Designing a Small Helical Binder for Cytidine Deaminase

An arginine on a helix of cytidine deaminase stands out at this binding site, offering a charged, hydrogen-bonding side chain beside loops rich in aromatic residues and prolines. Our binder is a three-helix protein of 89 residues. Every structure here is computed rather than measured, and each change in binding reflects how a predictive model judges that variant's interface.

Target sequence: MVATKLESAAIEASKYAYVPYSKFPVGAALLTSDGKLFTGCNIENASFGLTNCAERTAIFKAVSEGHKELSEIAIFGETQEPVSPCGACRQVMAEFFEPTAKVTLIAKDGRTTLTTVRDLLPYSFTDLS

Starting binder: GLPLAQYRLYERADAAYFDMMATLAARERMSRAAFRAELRAIRERYLGLVRELRELLRRMGVPPERNAPSSGLYRVNHFEAVYDYWMRQ

This is the structural model for those sequences.
């Protein structure tokens, strides 16, 4: 199977990662509801809380350009197993993606795991509130 | 309730990862022994949080085959890769 355009974009984005501390690049690529593509990579910082993950980099770029409805996202990590979003990123994803939105997690060897925003955060704090 | 508990456990696990990042950034100002002790302590705390989260998700109905620490519900493999890299230095 040939990698999708979205998957390829996530992989390419990881090449720009700034990861002097973890040494593990991550890239993300998302589609807006009207089909526009945004990418991000993780950008680490020595100060706690100033590190920005690939997912949030991509999401905040899209939102800052007026795209508040996002339809799917692919995430690539240079790891043996597909890398999952951190808890903060899962909550940010729940804010802007439908619960059923497709999330593709891609490992270093190209292996993928398909999941959804809801499955990554089975109960958000906004559910049933 | 359970949604708040899940969110709080993810938040605490993220905080452990960021404490590791802060320790890595400060490593040149620490003795090797202090640096390694700090990383070990952070790892112990992180793995404890993963166990708590895993038990919570089990009670919420996540089946065992989706609830392994290596699954997409967790970041254990990533955390351990970073930890292992720096413990070899």
């Amino acid at each position: 199977m040939v990698a999708t355009k979205l998957e390829s974009a996530a992989i390419e984005a990881s090449k720009y990662a700034y990861v002097p501390y973890s040494k593990f690049p991550v890239g993300a690529a998302l589609l807006t509801s009207d089909g526009k593509l945004f990418t991000g990579c993780n950008i680490e910082n020595a100060s706690f809380g100033l590190t920005n993950c690939a997912e949030r980099t991509a999401i905040f770029k899209a939102v800052s350009e007026g795209h508040k409805e996002l339809s799917e996202i692919a995430i690539f990590g240079e790891t043996q197993e597909p890398v999952s979003p951190c808890g903060a990123c899962r909550q940010v994803m729940a804010e802007f993606f439908e619960p059923t939105a497709k999330v593709t997690l891609i490992a270093k060897d190209g292996r993928t795991t398909l999941t959804t925003v809801r499955d990554l955060l089975p109960y958000s704090f906004t559910d049933l509130s | 309730g359970l949604p708040l508990a899940q969110y709080r456990l993810y938040e605490r696990a993220d905080a452990a990862y960021f404490d590791m990042m802060a320790t890595l950034a400060a490593r040149e100002r620490m003795s090797r022994a202090a640096f390694r002790a700090e990383l070990r302590a952070i790892r112990e705390r992180y793995l404890g949080l993963v166990r708590e989260l895993r038990e919570l998700l089990r009670r919420m109905g996540v089946p065992p085959e989706r609830n392994a620490p290596s699954s997409g519900l967790y970041r254990v493999n990533h955390f351990e890769a970073v930890y292992d890299y720096w413990m070899r230095q």

That arginine is the target's R90. The binder's first helix runs past it toward the target's F48 and Y21, its second reaches the target's Y123, and its third lies along the target's S84 and F24. Each round makes replacements in the template, the best design so far, and is compared with it. Residues belong to the binder unless assigned to the target.

Round 1. Y7, in the first helix, rests against the target's F125, while V82, in the third, touches the target's S22 and F24. What does Y7H+V82F do? Prediction: Computed binding goes down, and the template stays. No reliable bound arrangement emerges. Histidine may offer too little nonpolar surface, or phenylalanine may crowd the target's loop, but the pair cannot be separated.

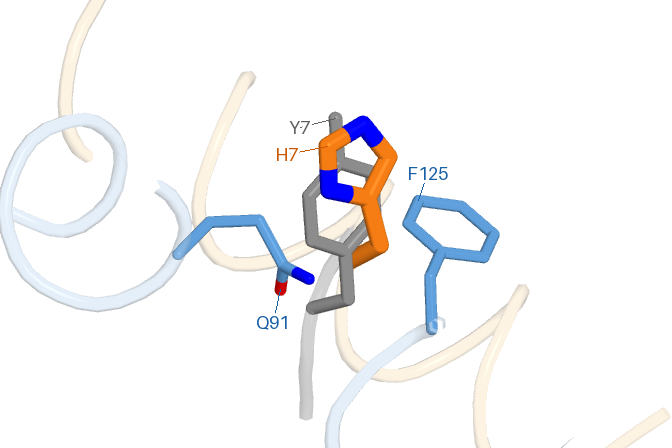
Y7H is shown near the target's Q91 and F125, with the old side chain gray, the new one orange and target residues blue. Only one of the repeated predictions is pictured each time, with dashes for its possible hydrogen bonds; the text counts only contacts that most of the models share.

Round 2. L73, in the third helix, hydrogen-bonds through its backbone to the target's R90. How does L73M fare? Prediction: Computed binding holds level, so leucine stays. Methionine only grazes the target's S84 and R90. N77 gains a hydrogen bond to the target's P82 backbone while Q6 loses one to the target's Y123 backbone, and these may offset each other.

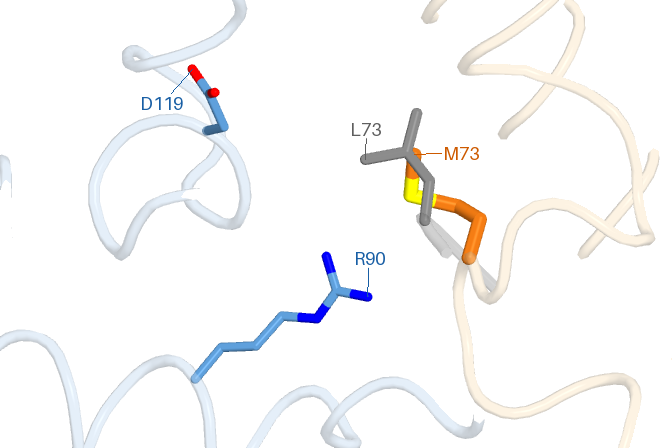
L73M is shown with the target's R90 and D119.

Round 3. Y10, in the first helix, lies against the target's G87, R90 and L121 and hydrogen-bonds to that arginine. What follows from Y10K? Prediction: Down goes computed binding, and tyrosine is kept. The complex can no longer be modelled with confidence. Lysine probably fails to replace the ring's broad surface, and it would bring a positive charge close to the target's R90.

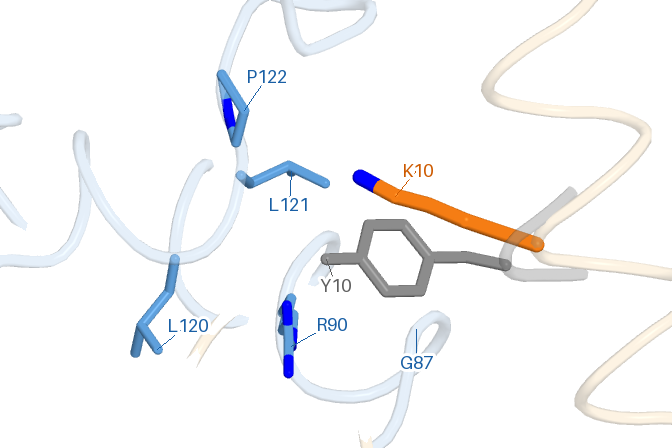
Y10K appears among the target's G87, R90, L120, L121 and P122.

Round 4. L24, farther along the first helix, leans on the target's Y21. What comes of L24I, which moves the side chain's branch toward the backbone? Prediction: Computed binding goes up, and L24I enters the template. Isoleucine meets the same tyrosine, so the contacts do not explain the gain, though a subtly better fit is possible.

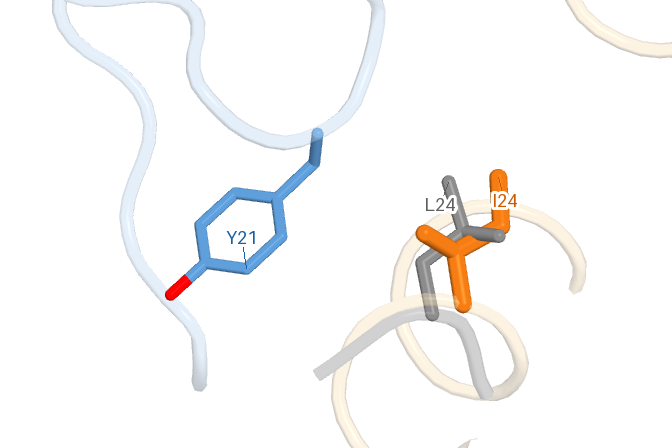
L24I is drawn beside the target's Y21.

Round 5. Y74, in the third helix, makes a backbone hydrogen bond to the target's S84. How does the smaller, polar side chain of Y74N do? Prediction: Computed binding hardly moves, and the template is unchanged. Asparagine just brushes the target's R90, and L73 loses contact with the target's L120 and P122. The ring at position 74 seems to contribute little.

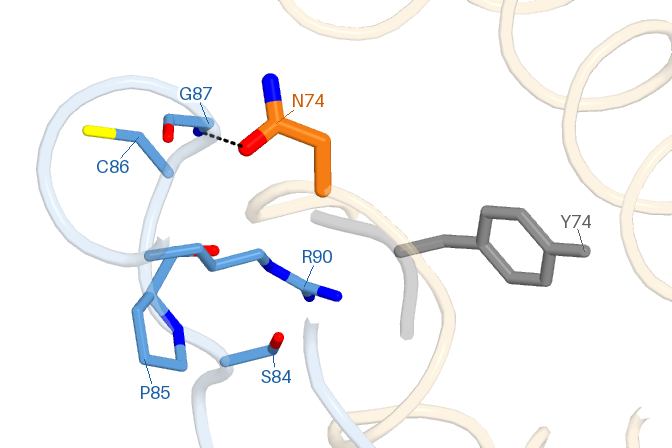
Y74N is shown with the target's S84, P85, C86, G87 and R90.

Round 6. D14, in the first helix, touches the target's C86 and hydrogen-bonds to the backbone of the target's G87 and A88. S71, in the third, has no lasting contact. What happens with D14F+S71Q? Prediction: Computed binding goes down, and neither replacement is kept. Phenylalanine still meets the target's C86 but cannot make aspartate's hydrogen bonds. Glutamine skims the target's S84, to which Y74 loses its backbone bond. Losing aspartate's bonds is a plausible cause, although S71Q may share the blame.

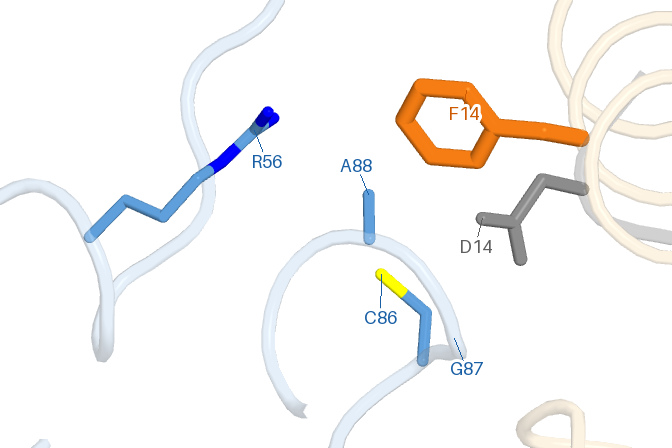
D14F is drawn near the target's R56, C86, G87 and A88.

Round 7. In the third helix, S70 has no regular partner and H78 sits against the target's V83. Where does S70A+H78L lead? Prediction: Computed binding goes up, and both replacements join the template. Alanine lightly touches the target's T113, and leucine settles against the target's F24 and V26. A25 shifts from the target's A46 to its F48, while I24 loosens from the target's Y21. Leucine may suit its nonpolar neighbors better than histidine would, and alanine generally favors helices, so either could be responsible.

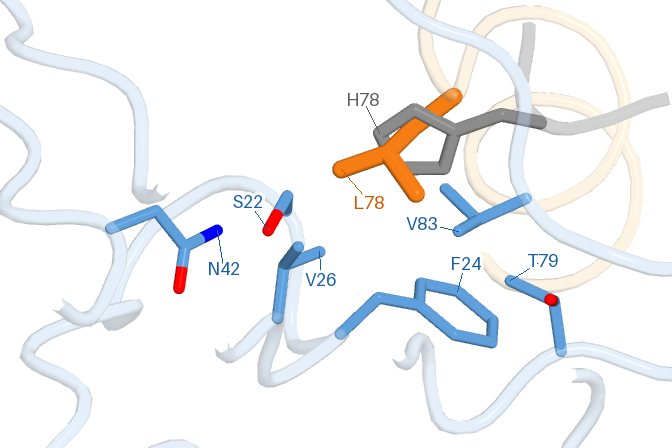
H78L is shown among the target's S22, F24, V26, N42, T79 and V83.

Round 8. V62, in the loop before the third helix, contacts the target's P122. What is the effect of the longer side chain in V62M? Prediction: There is no real change in computed binding, and valine remains. Methionine touches the same proline as the binder shifts, with N77 trading the target's S84 and C86 for its E81 and P82. Either nonpolar residue appears adequate here.

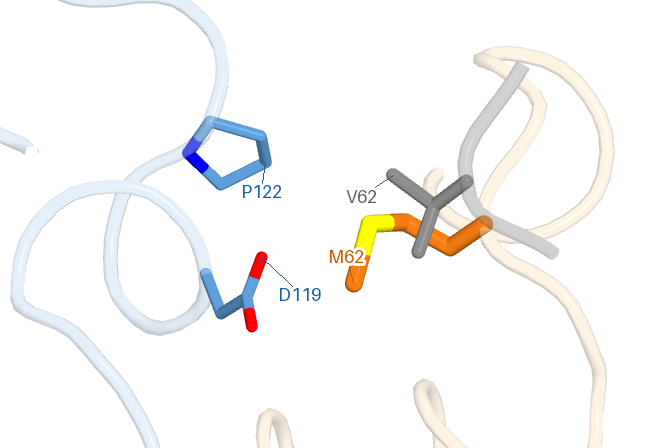
V62M appears with the target's D119 and P122.

Round 9. V76, in the third helix, rests on the target's C86. What does a long, charged side chain do there, in V76R? Prediction: Computed binding stays about the same, and so does the template. Arginine finds no lasting partner, but the binder moves and R75 takes up contact with the target's C86, which may compensate.

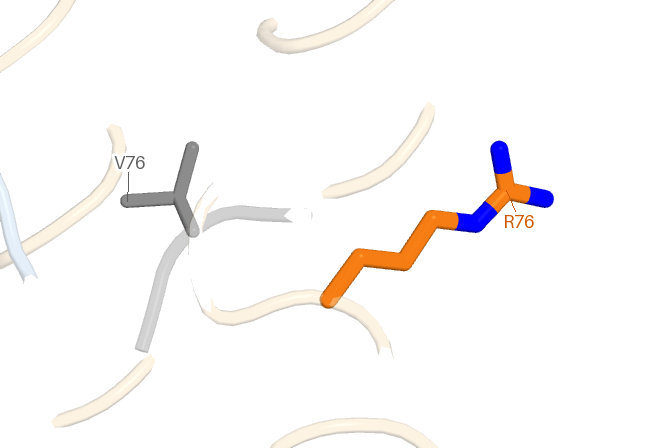
V76R is shown with the old binder laid onto the new pose, and no target residue is near enough to draw.

Round 10. Y74 has no persistent target contact in the present template. How does the larger ring of Y74W fare? Prediction: Computed binding is essentially unchanged, so tyrosine stays. Tryptophan lies against the target's R90, but R75 and N77 lose backbone hydrogen bonds to the target's S84. With asparagine also neutral earlier, this position seems indifferent to size.

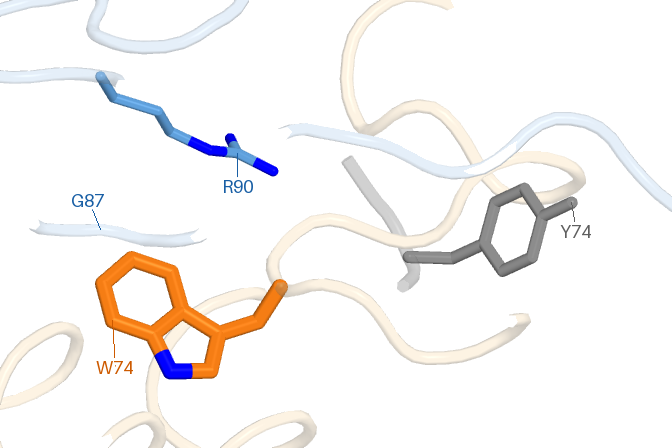
Y74W is shown near the target's G87 and R90, with the old binder laid onto the new pose.

Round 11. D14 hydrogen-bonds to the backbone of the target's G87 and A88, and Y85, in the third helix, covers the target's K23 and F24. What results from D14Y+Y85D? Prediction: Computed binding goes down sharply, and both are discarded. No dependable pose is found. As in round 6, a ring replaces an aspartate that seems well matched to backbone NH groups, but losing the aromatic surface of Y85 could matter as much.

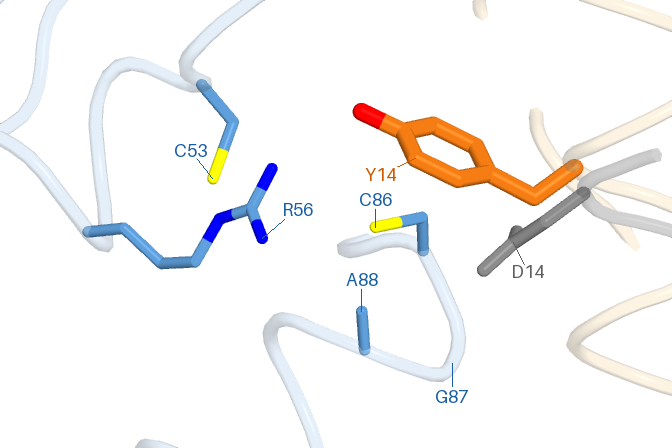
D14Y is drawn among the target's C53, R56, C86, G87 and A88.

Round 12. Y7 still lies on the target's F125. What does removing its hydroxyl with Y7F do? Prediction: Computed binding holds steady, leaving the template as it is. Phenylalanine makes only a faint contact, with the target's Q91. Neither the hydroxyl nor close contact with the target's F125 appears essential.

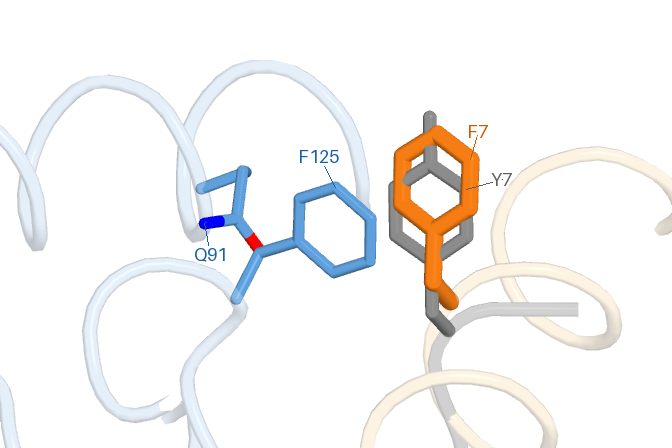
Y7F appears with the target's Q91 and F125.

Round 13. I24 now only grazes the target's Y21. What happens with the unbranched side chain of I24M? Prediction: Computed binding goes down, and isoleucine is retained. Methionine touches that tyrosine just as lightly, and R75 loses its backbone bond to the target's S84. The local contacts leave this unexplained, but since isoleucine also beats leucine, its compact, less flexible shape may be what counts.

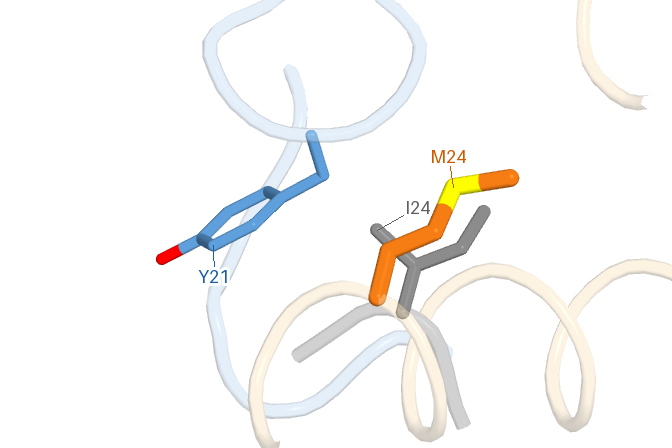
I24M is drawn beside the target's Y21.

Round 14. P69, early in the third helix, has no consistent contact with the target. What does P69L bring? Prediction: Up goes computed binding, and P69L is carried forward. The binder shifts, and the backbone of L69 hydrogen-bonds to the target's R90. A70 meets the target's P122 and M60 bonds to the target's Y123, while Y10 loses its bond to the target's R90 and G72 its bond to the target's S84. Removing proline's constraint may let this stretch of backbone sit more favorably.

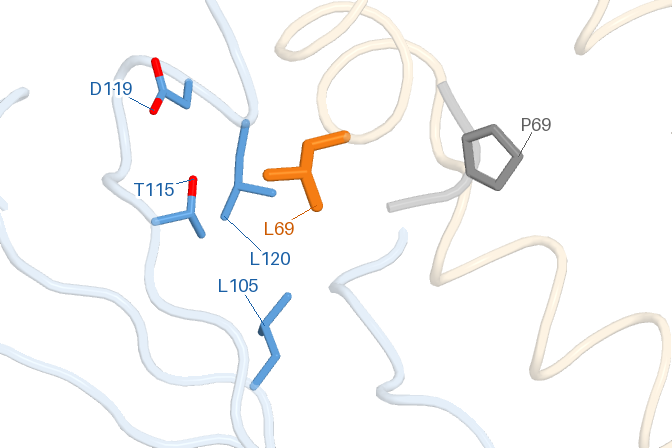
P69L is shown near the target's L105, T115, D119 and L120, with the old binder laid onto the new pose.

Round 15. L57, in the second helix, has no stable target contact in this pose. How does the shorter L57V do? Prediction: Computed binding stays level, and leucine is kept. Valine makes no stable contact either, which probably explains the tolerance. Y10 regains its hydrogen bond to the target's R90 without evident benefit.

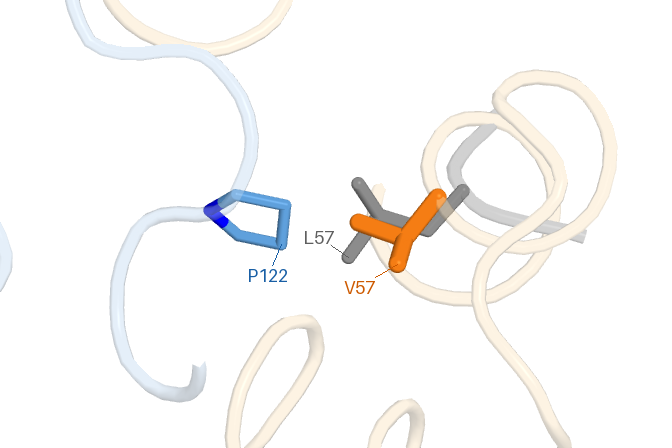
L57V appears with the target's P122.

Round 16. In the first helix, F18 touches the target's G49, and M21 sits among the target's Y21, E44 and T51. What is the outcome of F18E+M21L? Prediction: Computed binding goes up, and the template takes both. Glutamate lies along the target's F48 and hydrogen-bonds to the target's G49 backbone. Leucine keeps methionine's partners and adds the target's S22, while D19 also reaches the target's F48. The new hydrogen bond, a snugger leucine, or both may account for the gain.

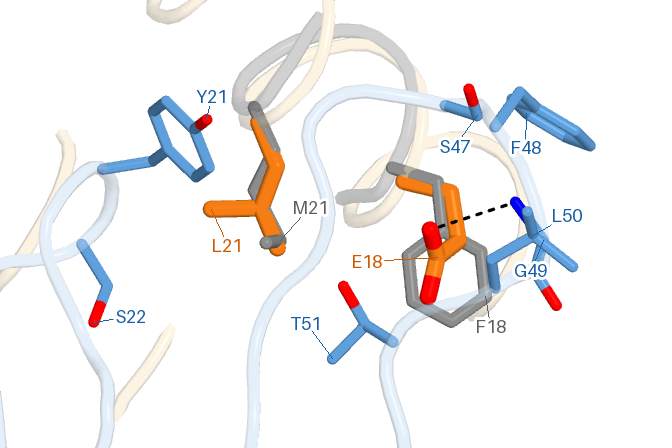
M21L and F18E are shown with the target's Y21, S22, S47, F48, G49, L50 and T51.

Round 17. L21 nestles among the target's Y21, S22, E44 and T51, while L73 just brushes the target's S84. What does L21S+L73Y do? Prediction: Computed binding goes down steeply, and the template stands. Serine gives up leucine's partners and touches the target's F48, which A15 and D19 no longer reach. Tyrosine finds no lasting contact. Emptying the space that leucine filled is the likelier cause, though L73Y is not tested alone.

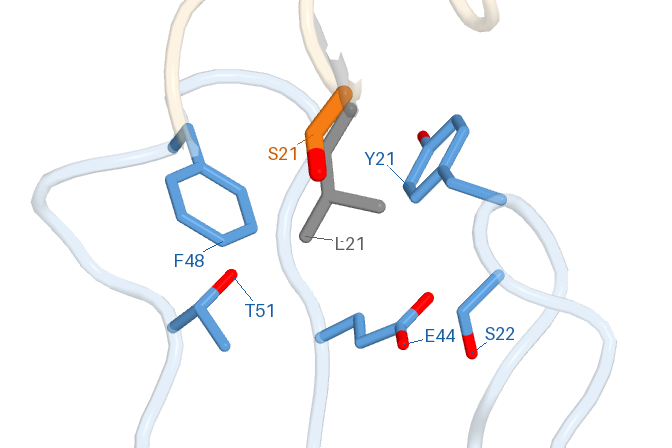
L21S is drawn among the target's Y21, S22, E44, F48 and T51.

The best design is the template from round 16. It carries F18E+M21L+L24I+P69L+S70A+H78L, has a confidently modelled interface, and is predicted to bind far better than the starting design.

Final binder: GLPLAQYRLYERADAAYEDMLATIAARERMSRAAFRAELRAIRERYLGLVRELRELLRRMGVPPERNALASGLYRVNLFEAVYDYWMRQ

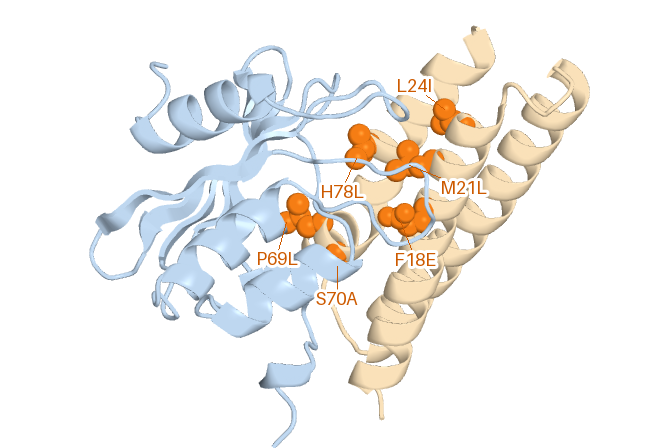
The whole final complex is shown with the target pale blue, the binder pale orange and side chains that differ from the start as orange spheres.

What does this target want? Along the first helix, the predictions favor tyrosine at 10 against the target's G87, R90 and L121, and isoleucine at 24 beside the target's Y21. On evidence from paired replacements, they also favor aspartate at 14 and glutamate at 18, both bonding to the target's backbone, and leucine at 21 between the target's Y21 and T51.

In the third helix, they favor leucine over proline at 69 and, as a pair, alanine at 70 and leucine at 78. The backbone at 69 and 70 engages the target's R90, while L78, A81, V82 and Y85 form a largely nonpolar face against the target's F24. Positions 57, 62, 74 and 76 tolerate the replacements tried, with no predicted gain.

The predictions argue against lysine at 10 and methionine at 24. Less certainly, because each comes with a second replacement, they discourage aromatic rings at 14 and serine at 21, and suggest caution with histidine at 7, tyrosine at 73, phenylalanine at 82 and aspartate at 85.